# Antibody variants against a SiaC family regulatory phosphoprotein domain-containing protein

Target sequence: MEKISIEPTKKSLEVECAPGYFKLSGNSILSDPRKFFKPIVEWVEVYVQQPEELTTIDLKLEYVDTASVQSVFDIMRMFKPLQEQDKEVAVNFYFEFDDPELLELGEIMEGRLGIKFNFIEYQ

Starting antibody Fv, numbered sequentially along each chain: VH: QVQLVQSGAEVKKPGASVKVSCKAFGYTFIKAAIHWVRQAPGQGLEWVGWISTYAGETNYAQKFQGRVTMTRDTSISTAYMELSRLRSDDTAVYYCARQKLPLLRLDIWGQGTMVTVSS VL: DIQMTQSPSSVSASVGDRVTIACRASESISFFLNWYQQRPGKAPQLLIYAADILHSGVPSRFSGSGSGTDFTLTINSLQPEDFATYYCQQTYNNHFTFGGGTKLEIK

Predicted complex (target, then binder):
């Protein structure tokens, strides 16, 4: 599969898509974030047809608007079927010490998706 | 205490413009977008748009596109909504409200600004 | 835009009653729905977000449920301060539509 690597801006996420590794990091403050996420969704659609035995997902979100939260949630839901196929999905959810709202988002995503998250606090 | 304080009531003629201010207290202004919501007398809530206080990006309801401009001044923690080419059906209370993220909600509301448009 | 339909438009009830208020979206909005209370002459106040999470300080007699297109707000054991108008709001897309409101009046 062709890899995706998108550099962050102050308004848009850093993205890494590779076999067995998926990363979203930084800020998403875009008027049309669905357009930004479209190629990423398409990549994940293909990846989940022939996934690696282990898929590691790093989520290090800082400031995200509501449409970005929706897109992230929808993308994460696409990985759920891998667990039903006995493929391992390891999610690392990073949150700053002073960001209880982001931690709440991670906990809600974990509970509603039924995918176990590793919550990692950083300073 | 966290609060939003809006400018006072306005009376305008059709065709004029109005600019309502919304000053934030008690939290970091650039960490929370501001929404504008209006309510005509005896009617329900109508979303007008929002502004990202961090980046200055805006998103307006289609109905107001081309007539509304939202701005902010981060140095005084103040958001503004300007509505132009006023009509009598723009008569409403205009509220500002703080967006809380990442699970979007409007958790703090200003007191409202009555804008009356009459000939 | 996603249309939000509330029912009923008004309801009369007594202190101590249980009341349910419905909100329906014109397309699926997952769990991205909020409830607000507006007392006469006051700004709205947040009650519930993400369909079923109580905002800080909201009494436990309020609860929300639903996902997809159909949502309910339930008030158990009504108190005098609960007589108000209630609005749902979808937060699924970038055009944050409100329902038309449900006025809860004392019987």
């Amino acid at each position: 599969m062709e890899k995706i690597s998108i550099e962050p801006t102050k308004k848009s996420l850093e993205v890494e898509c590779a076999p067995g590794y998926f990363k979203l990091s930084g800020n998403s403050i875009l008027s049309d974030p669905r357009k930004f996420f479209k190629p990423i969704v398409e990549w994940v659609e293909v990846y989940v047809q022939q996934p690696e035995e282990l898929t590691t997902i790093d989520l290090k979100l800082e400031y995200v608007d509501t449409a970005s939260v929706q897109s992230v949630f929808d993308i994460m839901r696409m990985f759920k079927p891998l667990q039903e196929q006995d493929k391992e999905v390891a999610v690392n959810f990073y949150f700053e010490f002073d960001d209880p709202e982001l931690l709440e988002l991670g906990e809600i995503m974990e509970g509603r998706l039924g995918i176990k998250f590793n919550f990692i606090e950083y300073q | 205490q966290v609060q939003l304080v809006q400018s006072g009531a306005e009376v305008k003629k059709p065709g004029a413009s109005v600019k309502v201010s919304c000053k934030a207290f008690g939290y970091t202004f650039i960490k929370a977008a501001i929404h504008w919501v209006r309510q005509a007398p005896g009617q329900g809530l109508e979303w007008v748009g929002w502004i990202s206080t961090y980046a200055g990006e805006t998103n307006y309801a289609q109905k107001f596109q081309g007539r509304v401009t939202m701005t902010r001044d981060t140095s005084i923690s103040t958001a503004y909504m300007e509505l132009s080419r006023l009509r009598s059906d723009d008569t409403a209370v205009y509220y500002c409200a703080r967006q809380k993220l990442p699970l979007l909600r409007l958790d703090i509301w200003g007191q409202g600004t009555m804008v009356t448009v009459s000939s | 835009d996603i249309q939000m339909t509330q029912s009923p438009s008004s309801v009369s009830a007594s202190v101590g009653d249980r009341v349910t208020i419905a909100c329906r979206a014109s397309e699926s909005i997952s769990f991205f729905l909020n409830w607000y209370q507006q007392r006469p002459g006051k700004a709205p106040q947040l009650l519930i977000y993400a369909a079923d999470i109580l905002h800080s300080g909201v009494p436990s007699r309020f609860s929300g449920s639903g996902s997809g297109t159909d949502f309910t707000l339930t008030i158990n054991s009504l108190q005098p301060e609960d007589f108000a108008t209630y609005y749902c709001q979808q937060t699924y897309n970038n055009h944050f539509t409100f329902g038309g409101g449900t006025k809860l009046e004392i019987k």

All structures and binding effects described here are computed, and none has been measured in a laboratory.

## L:serine 30 to glycine and L:asparagine 93 to glycine

Two light-chain residues become glycine (L: and H: mark the light and heavy chains; target residues have no prefix). L:Ser30 grazes Phe73, and L:Asn93 grazes Thr66 and Gln70. Predicted binding is essentially unchanged, so the starting design remains the reference. L:Gly93 still brushes Gln70, while L:Gly30 has no lasting contact. Neither original side chain appears to contribute much.

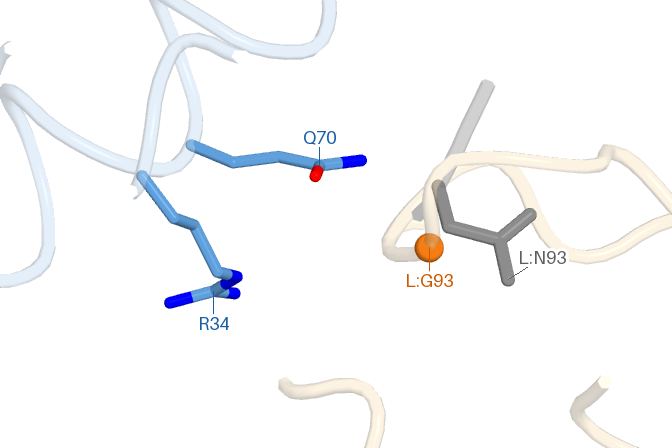
L:asparagine 93 to glycine near Arg34 and Gln70, with the old residue gray, the new one orange and target residues blue. Dashes in these pictures mark polar contacts in a single prediction; the description keeps to bonds found in a majority of the models.

## H:alanine 55 to isoleucine and L:phenylalanine 31 to valine

Isoleucine replaces H:Ala55, which has no steady partner, and valine replaces L:Phe31, whose ring rests against Phe73, Ile108 and Arg112. Predicted binding is greatly reduced, and the complex cannot be modelled reliably. Valine may be too short to span those three residues, though the mutations are not tested separately.

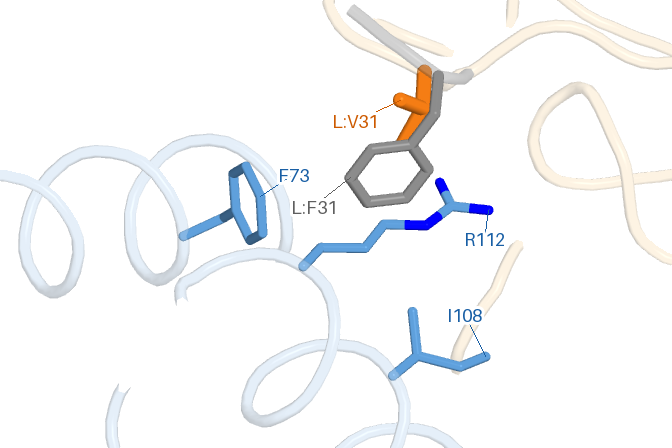
L:phenylalanine 31 to valine, with Phe73, Ile108 and Arg112.

## H:leucine 101 to arginine and H:leucine 103 to methionine

Both mutations lie in CDR-H3, where H:Leu101 contacts Tyr63 and Asp65, and H:Leu103 contacts Glu104, Leu105 and Ile108. The pair leaves predicted binding about unchanged and is not kept. H:Arg101 retains Tyr63, forms a salt bridge with Asp99 and hydrogen-bonds to the Glu62 backbone; H:Met103 retains Leu105 and Ile108. Loss of the H:Arg105 salt bridge to Glu101 may offset the gains.

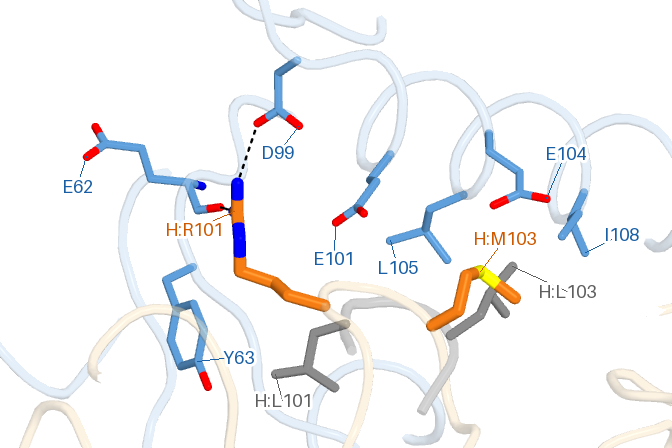
H:leucine 101 to arginine and H:leucine 103 to methionine, with Glu62, Tyr63, Asp99, Leu105 and Ile108.

## L:phenylalanine 31 to leucine and L:alanine 50 to serine

Leucine replaces the ring lying against Phe73, Ile108 and Arg112, and serine replaces L:Ala50, whose backbone hydrogen-bonds to Arg112. Predicted binding is sharply reduced, with no dependable bound arrangement. Hydrophobicity without a flat ring may be insufficient at L:31, although serine could share responsibility.

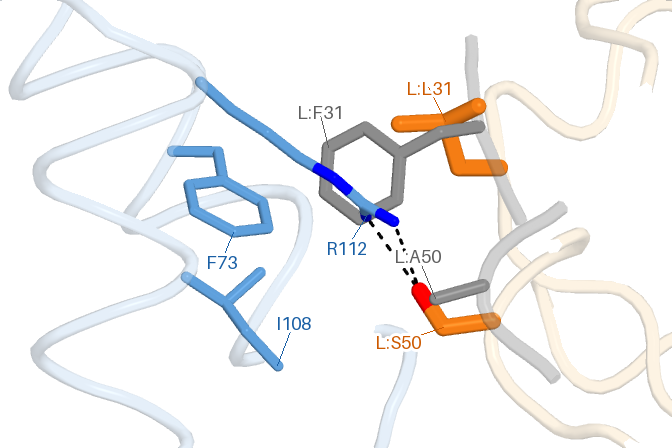
L:phenylalanine 31 to leucine and L:alanine 50 to serine, with Phe73, Ile108 and Arg112.

## L:tyrosine 49 to methionine and L:asparagine 94 to methionine

Methionines replace framework residue L:Tyr49, which touches and hydrogen-bonds to Glu104, and L:Asn94, which skims Pro33, Ala67 and their neighbours. This candidate has reduced predicted binding. L:Met94 settles against Pro33 and Ala67, but L:Met49 only brushes Glu104 and Ile108. Losing the tyrosine's hold on the carboxylate plausibly outweighs the added packing.

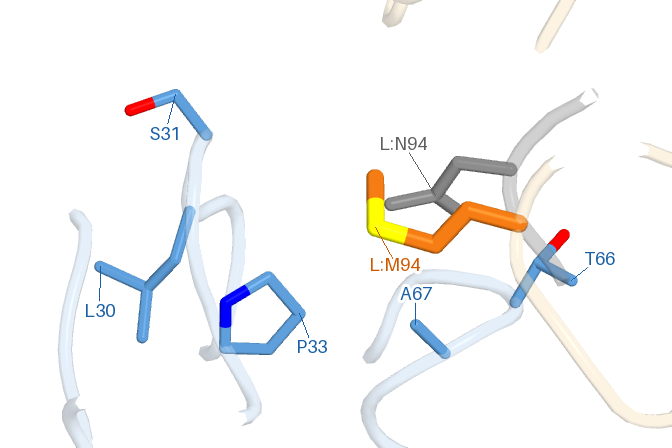
L:asparagine 94 to methionine, with Leu30, Ser31, Pro33, Thr66 and Ala67.

## L:phenylalanine 31 to aspartate and L:isoleucine 53 to arginine

Charged residues replace two side chains that cover Ile108, with L:Phe31 also meeting Phe73 and Arg112. Predicted binding is greatly reduced. No reliable structure emerges to explain why, but burying aspartate against a largely nonpolar patch is probably costly.

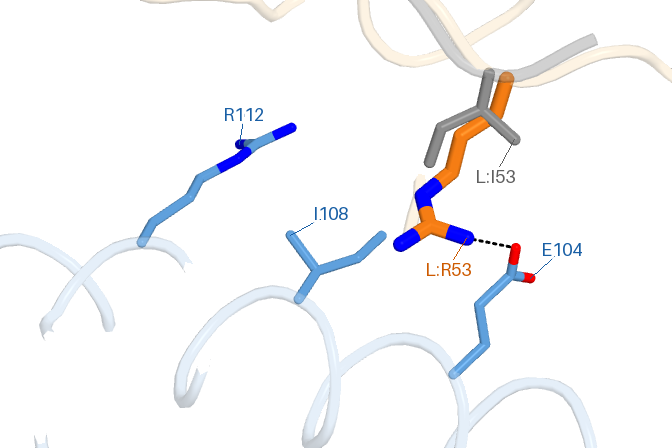
L:isoleucine 53 to arginine, with Glu104, Ile108 and Arg112.

## L:phenylalanine 32 to tyrosine

This mutation adds a hydroxyl to L:Phe32, a CDR-L1 ring seated against Val69 and Gln70. That alone leaves predicted binding greatly reduced and the antibody's placement uncertain. The site may offer the hydroxyl neither room nor a hydrogen-bond partner.

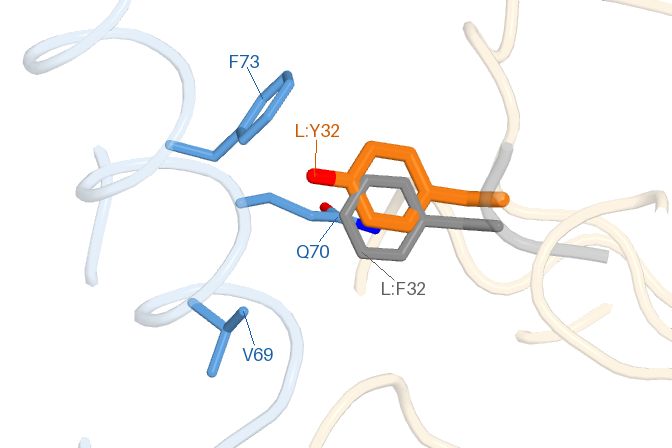
L:phenylalanine 32 to tyrosine, with Val69, Gln70 and Phe73.

## L:isoleucine 53 to lysine and L:asparagine 93 to threonine

Lysine replaces L:Ile53, which leans on Ile108, and threonine replaces L:Asn93, which grazes Thr66 and Gln70. Predicted binding is greatly improved, and this candidate becomes the reference. The new residues' contacts do not explain it: L:Lys53 only brushes Ile108, and L:Thr93 has no steady partner. Packing appears elsewhere, including H:Tyr54 against Tyr63 and H:Leu104 against Val69, so the interface may settle differently.

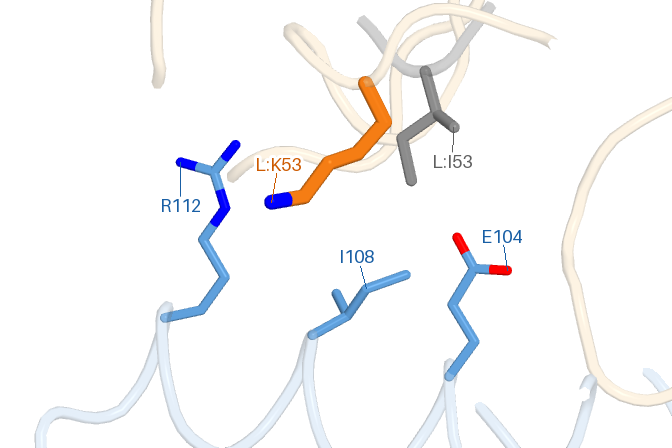
L:isoleucine 53 to lysine, with Glu104, Ile108 and Arg112.

## H:leucine 104 to threonine and L:tyrosine 92 to leucine

Threonine replaces H:Leu104, which covers Thr66 and Val69, while leucine replaces L:Tyr92, here in light contact with Gln70 and Asp74. Predicted binding is reduced. H:Thr104 hydrogen-bonds to Thr66 but gives up the packing, and L:Leu92 rests on Gln70. The new bond may not repay the lost nonpolar contact, though either mutation could be responsible.

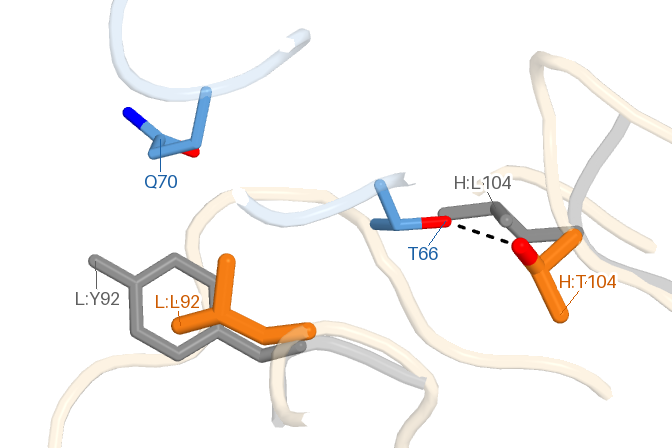
H:leucine 104 to threonine and L:tyrosine 92 to leucine near Thr66 and Gln70, with the old binder superimposed on the new pose.

## H:tyrosine 54 to tryptophan and H:arginine 105 to lysine

Tryptophan enlarges H:Tyr54, a CDR-H2 ring against Tyr63, and lysine replaces H:Arg105, which now only skims Glu104. With predicted binding improved, both mutations enter the reference. H:Trp54 reaches Ile29 as well as Tyr63, whereas H:Lys105 makes no lasting contact. Elsewhere, L:Tyr92 gains a hydrogen bond to Asp74. The broader ring may help, but its effect is not isolated.

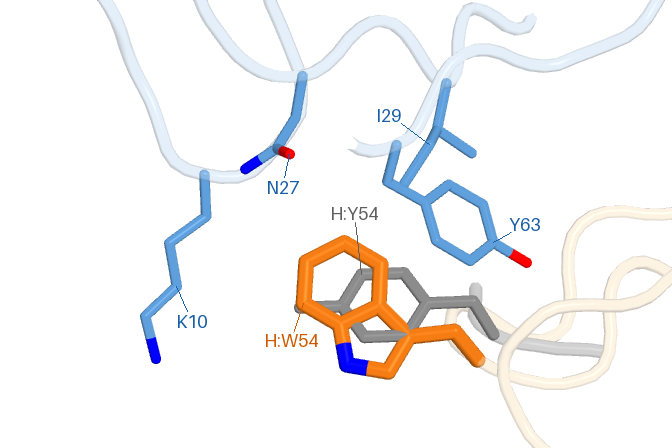
H:tyrosine 54 to tryptophan, with Lys10, Asn27, Ile29 and Tyr63.

## L:phenylalanine 31 to arginine

Arginine takes the place of the ring contacting Phe73, Ile108 and Arg112. Predicted binding is severely reduced, and no trustworthy complex results. Repulsion from Arg112 may contribute, but the valine, leucine and aspartate candidates suggest a shared cause in the loss of aromatic packing.

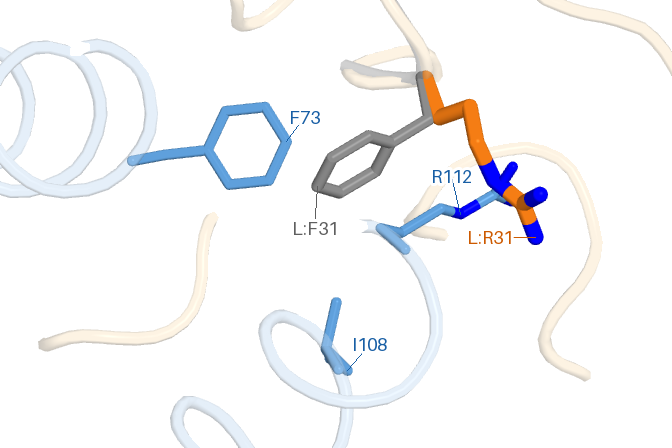
L:phenylalanine 31 to arginine, superimposed on the earlier design's pose, with Phe73, Ile108 and Arg112.

## H:glutamine 99 to leucine

Leucine replaces H:Gln99, a CDR-H3 residue that hydrogen-bonds to Thr66. Predicted binding is improved, making this the new reference. H:Leu99 packs against Thr66, as does H:Trp50, and H:Ser52 gains a hydrogen bond to Asp65. Threonine carries a methyl group as well as a hydroxyl, and this one seems better served by nonpolar neighbours.

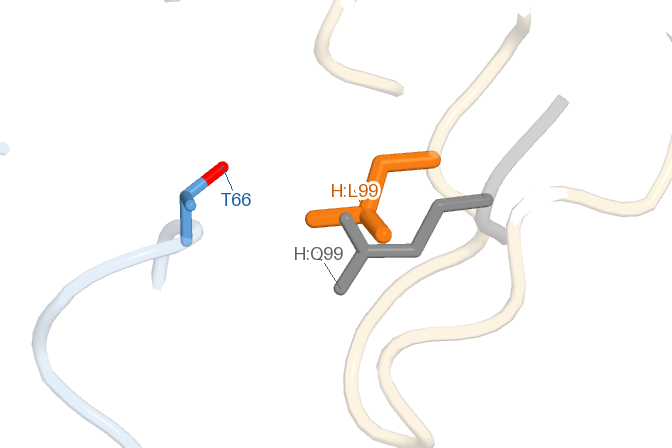
H:glutamine 99 to leucine, with Thr66.

## H:alanine 32 to phenylalanine and L:serine 30 to arginine

Two small residues grow: H:Ala32, which grazes Tyr63, and L:Ser30, which grazes Phe73 and Arg77. The result is reduced predicted binding. H:Phe32 still only skims Tyr63. L:Arg30 packs against Phe73 and Arg77 and pairs with Asp74, but repulsion from Arg77, or the unproductive bulk at H:32, may outweigh those gains.

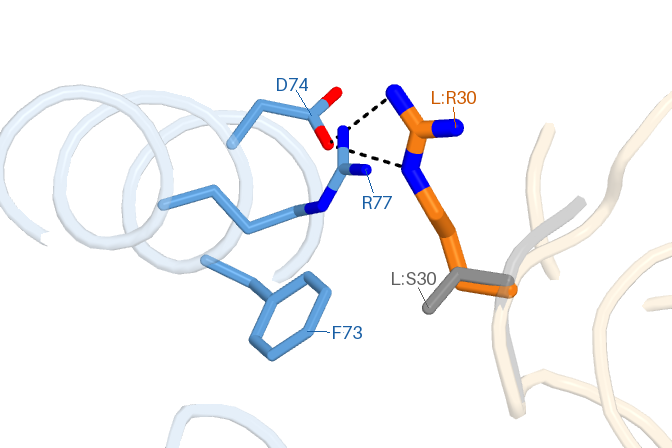
L:serine 30 to arginine, with Phe73, Asp74 and Arg77.

## L:tyrosine 92 to leucine

This mutation now comes alone, removing a CDR-L3 tyrosine that lies against Gln70 and Asp74 and hydrogen-bonds to the latter. Predicted binding is greatly reduced. L:Leu92 makes only a backbone hydrogen bond to Gln70, suggesting that the position needs more reach and a polar tip.

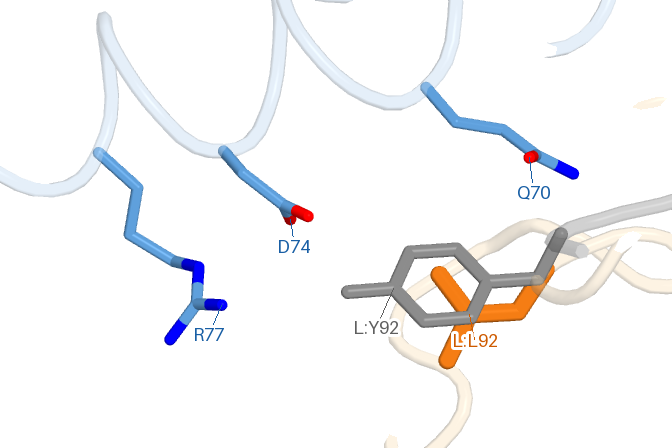
L:tyrosine 92 to leucine, with Gln70, Asp74 and Arg77.

## H:leucine 104 to phenylalanine and L:phenylalanine 96 to tyrosine

Phenylalanine replaces H:Leu104, which contacts Thr66, Val69 and Gln70, and tyrosine replaces L:Phe96, another neighbour of Thr66. Together they leave predicted binding sharply reduced. H:Phe104 keeps only Thr66, to which L:Tyr96 adds a hydrogen bond. The larger residues may crowd a snug site, and again a new bond to Thr66 does not appear to compensate.

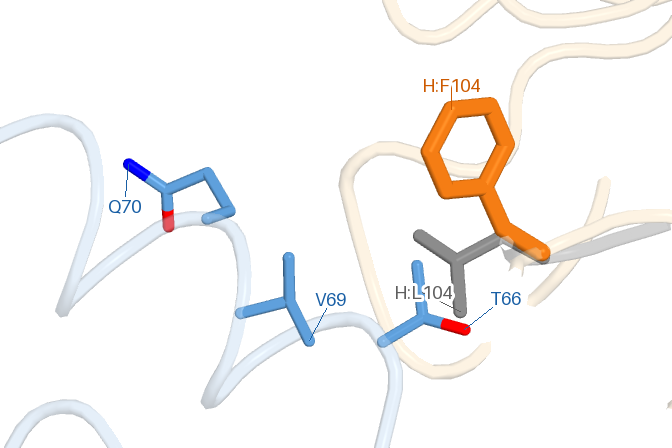
H:leucine 104 to phenylalanine, with Thr66, Val69 and Gln70.

## H:tryptophan 54 to methionine and L:tyrosine 92 to lysine

Methionine replaces H:Trp54, now resting on Lys10 and Ile29, and lysine replaces L:Tyr92, the partner of Gln70 and Asp74. Predicted binding is roughly unchanged, and the reference stands. H:Met54 contacts Ile29 and Tyr63, while L:Lys92 forms a salt bridge with Asp74, plausibly preserving a link that leucine cannot. Contacts from H:Ile30, H:Trp50 and H:Ser52 vanish here as in the preceding three candidates, so their loss alone is unlikely to explain those reductions.

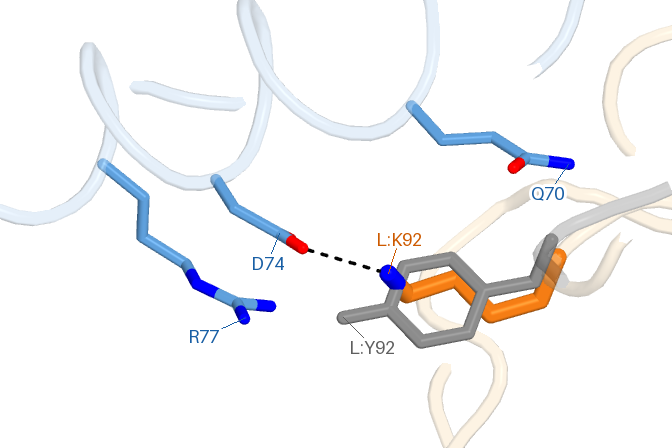
L:tyrosine 92 to lysine, with Gln70, Asp74 and Arg77.

## L:phenylalanine 32 to leucine and L:alanine 51 to valine

Leucine replaces L:Phe32, which here spans Gln70 and Phe73, and valine replaces L:Ala51, which brushes Arg112. Predicted binding is greatly reduced. L:Leu32 keeps Gln70 but loses Phe73, and L:Val51 gains no packing. Lost ring-to-ring contact is a likely cause, although valine could also disturb its loop.

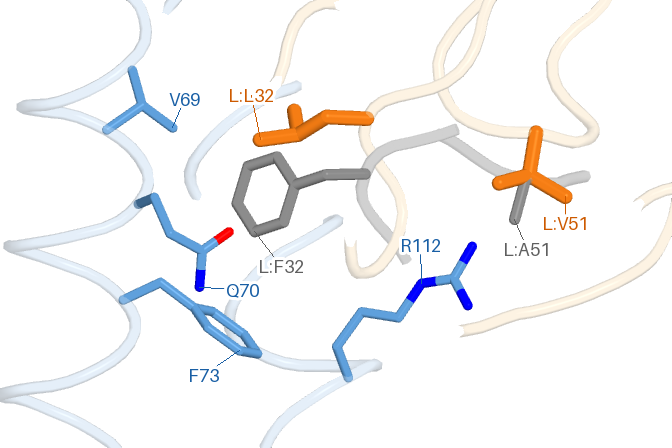
L:phenylalanine 32 to leucine and L:alanine 51 to valine, with Val69, Gln70, Phe73 and Arg112.

## The resulting design

The best design overall is the candidate that introduces H:Leu99, carrying forward L:Lys53, L:Thr93, H:Trp54 and H:Lys105. Its predicted binding is greatly improved over the start, and its interface is modelled with confidence.

Its sequence: VH: QVQLVQSGAEVKKPGASVKVSCKAFGYTFIKAAIHWVRQAPGQGLEWVGWISTWAGETNYAQKFQGRVTMTRDTSISTAYMELSRLRSDDTAVYYCARLKLPLLKLDIWGQGTMVTVSS VL: DIQMTQSPSSVSASVGDRVTIACRASESISFFLNWYQQRPGKAPQLLIYAADKLHSGVPSRFSGSGSGTDFTLTINSLQPEDFATYYCQQTYTNHFTFGGGTKLEIK

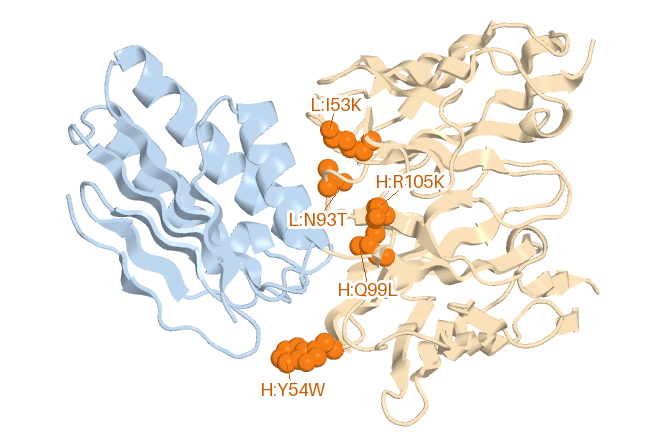
The whole final complex, with the target pale blue, the binder pale orange and side chains that differ from the start as orange spheres.

## What the target wants from a binder

The predictions favor phenylalanine at L:31, against the helical patch of Phe73, Ile108 and Arg112, and at L:32, beside Gln70 and Phe73. Around Thr66 they favor a close nonpolar fit from H:Leu99, H:Leu104 and L:Phe96. A large hydrophobic residue at H:54, tryptophan or possibly methionine, suits Ile29, while H:Pro102 and H:Leu103 cover Leu105.

The target's carboxylates appear to need polar partners: tyrosine at L:49 for Glu104, and tyrosine or perhaps lysine at L:92 for Asp74. In the final model, salt bridges also join H:Lys100 and H:Lys105 to Glu101, H:Glu57 to Lys11 and L:Asp52 to Arg112, though their individual worth is untested.

The predictions argue against replacing either CDR-L1 phenylalanine, putting leucine at L:92, and, less certainly, adding polarity or bulk around Thr66 or placing arginine beside Arg77. They favor preserving close packing over trading it for an extra hydrogen bond.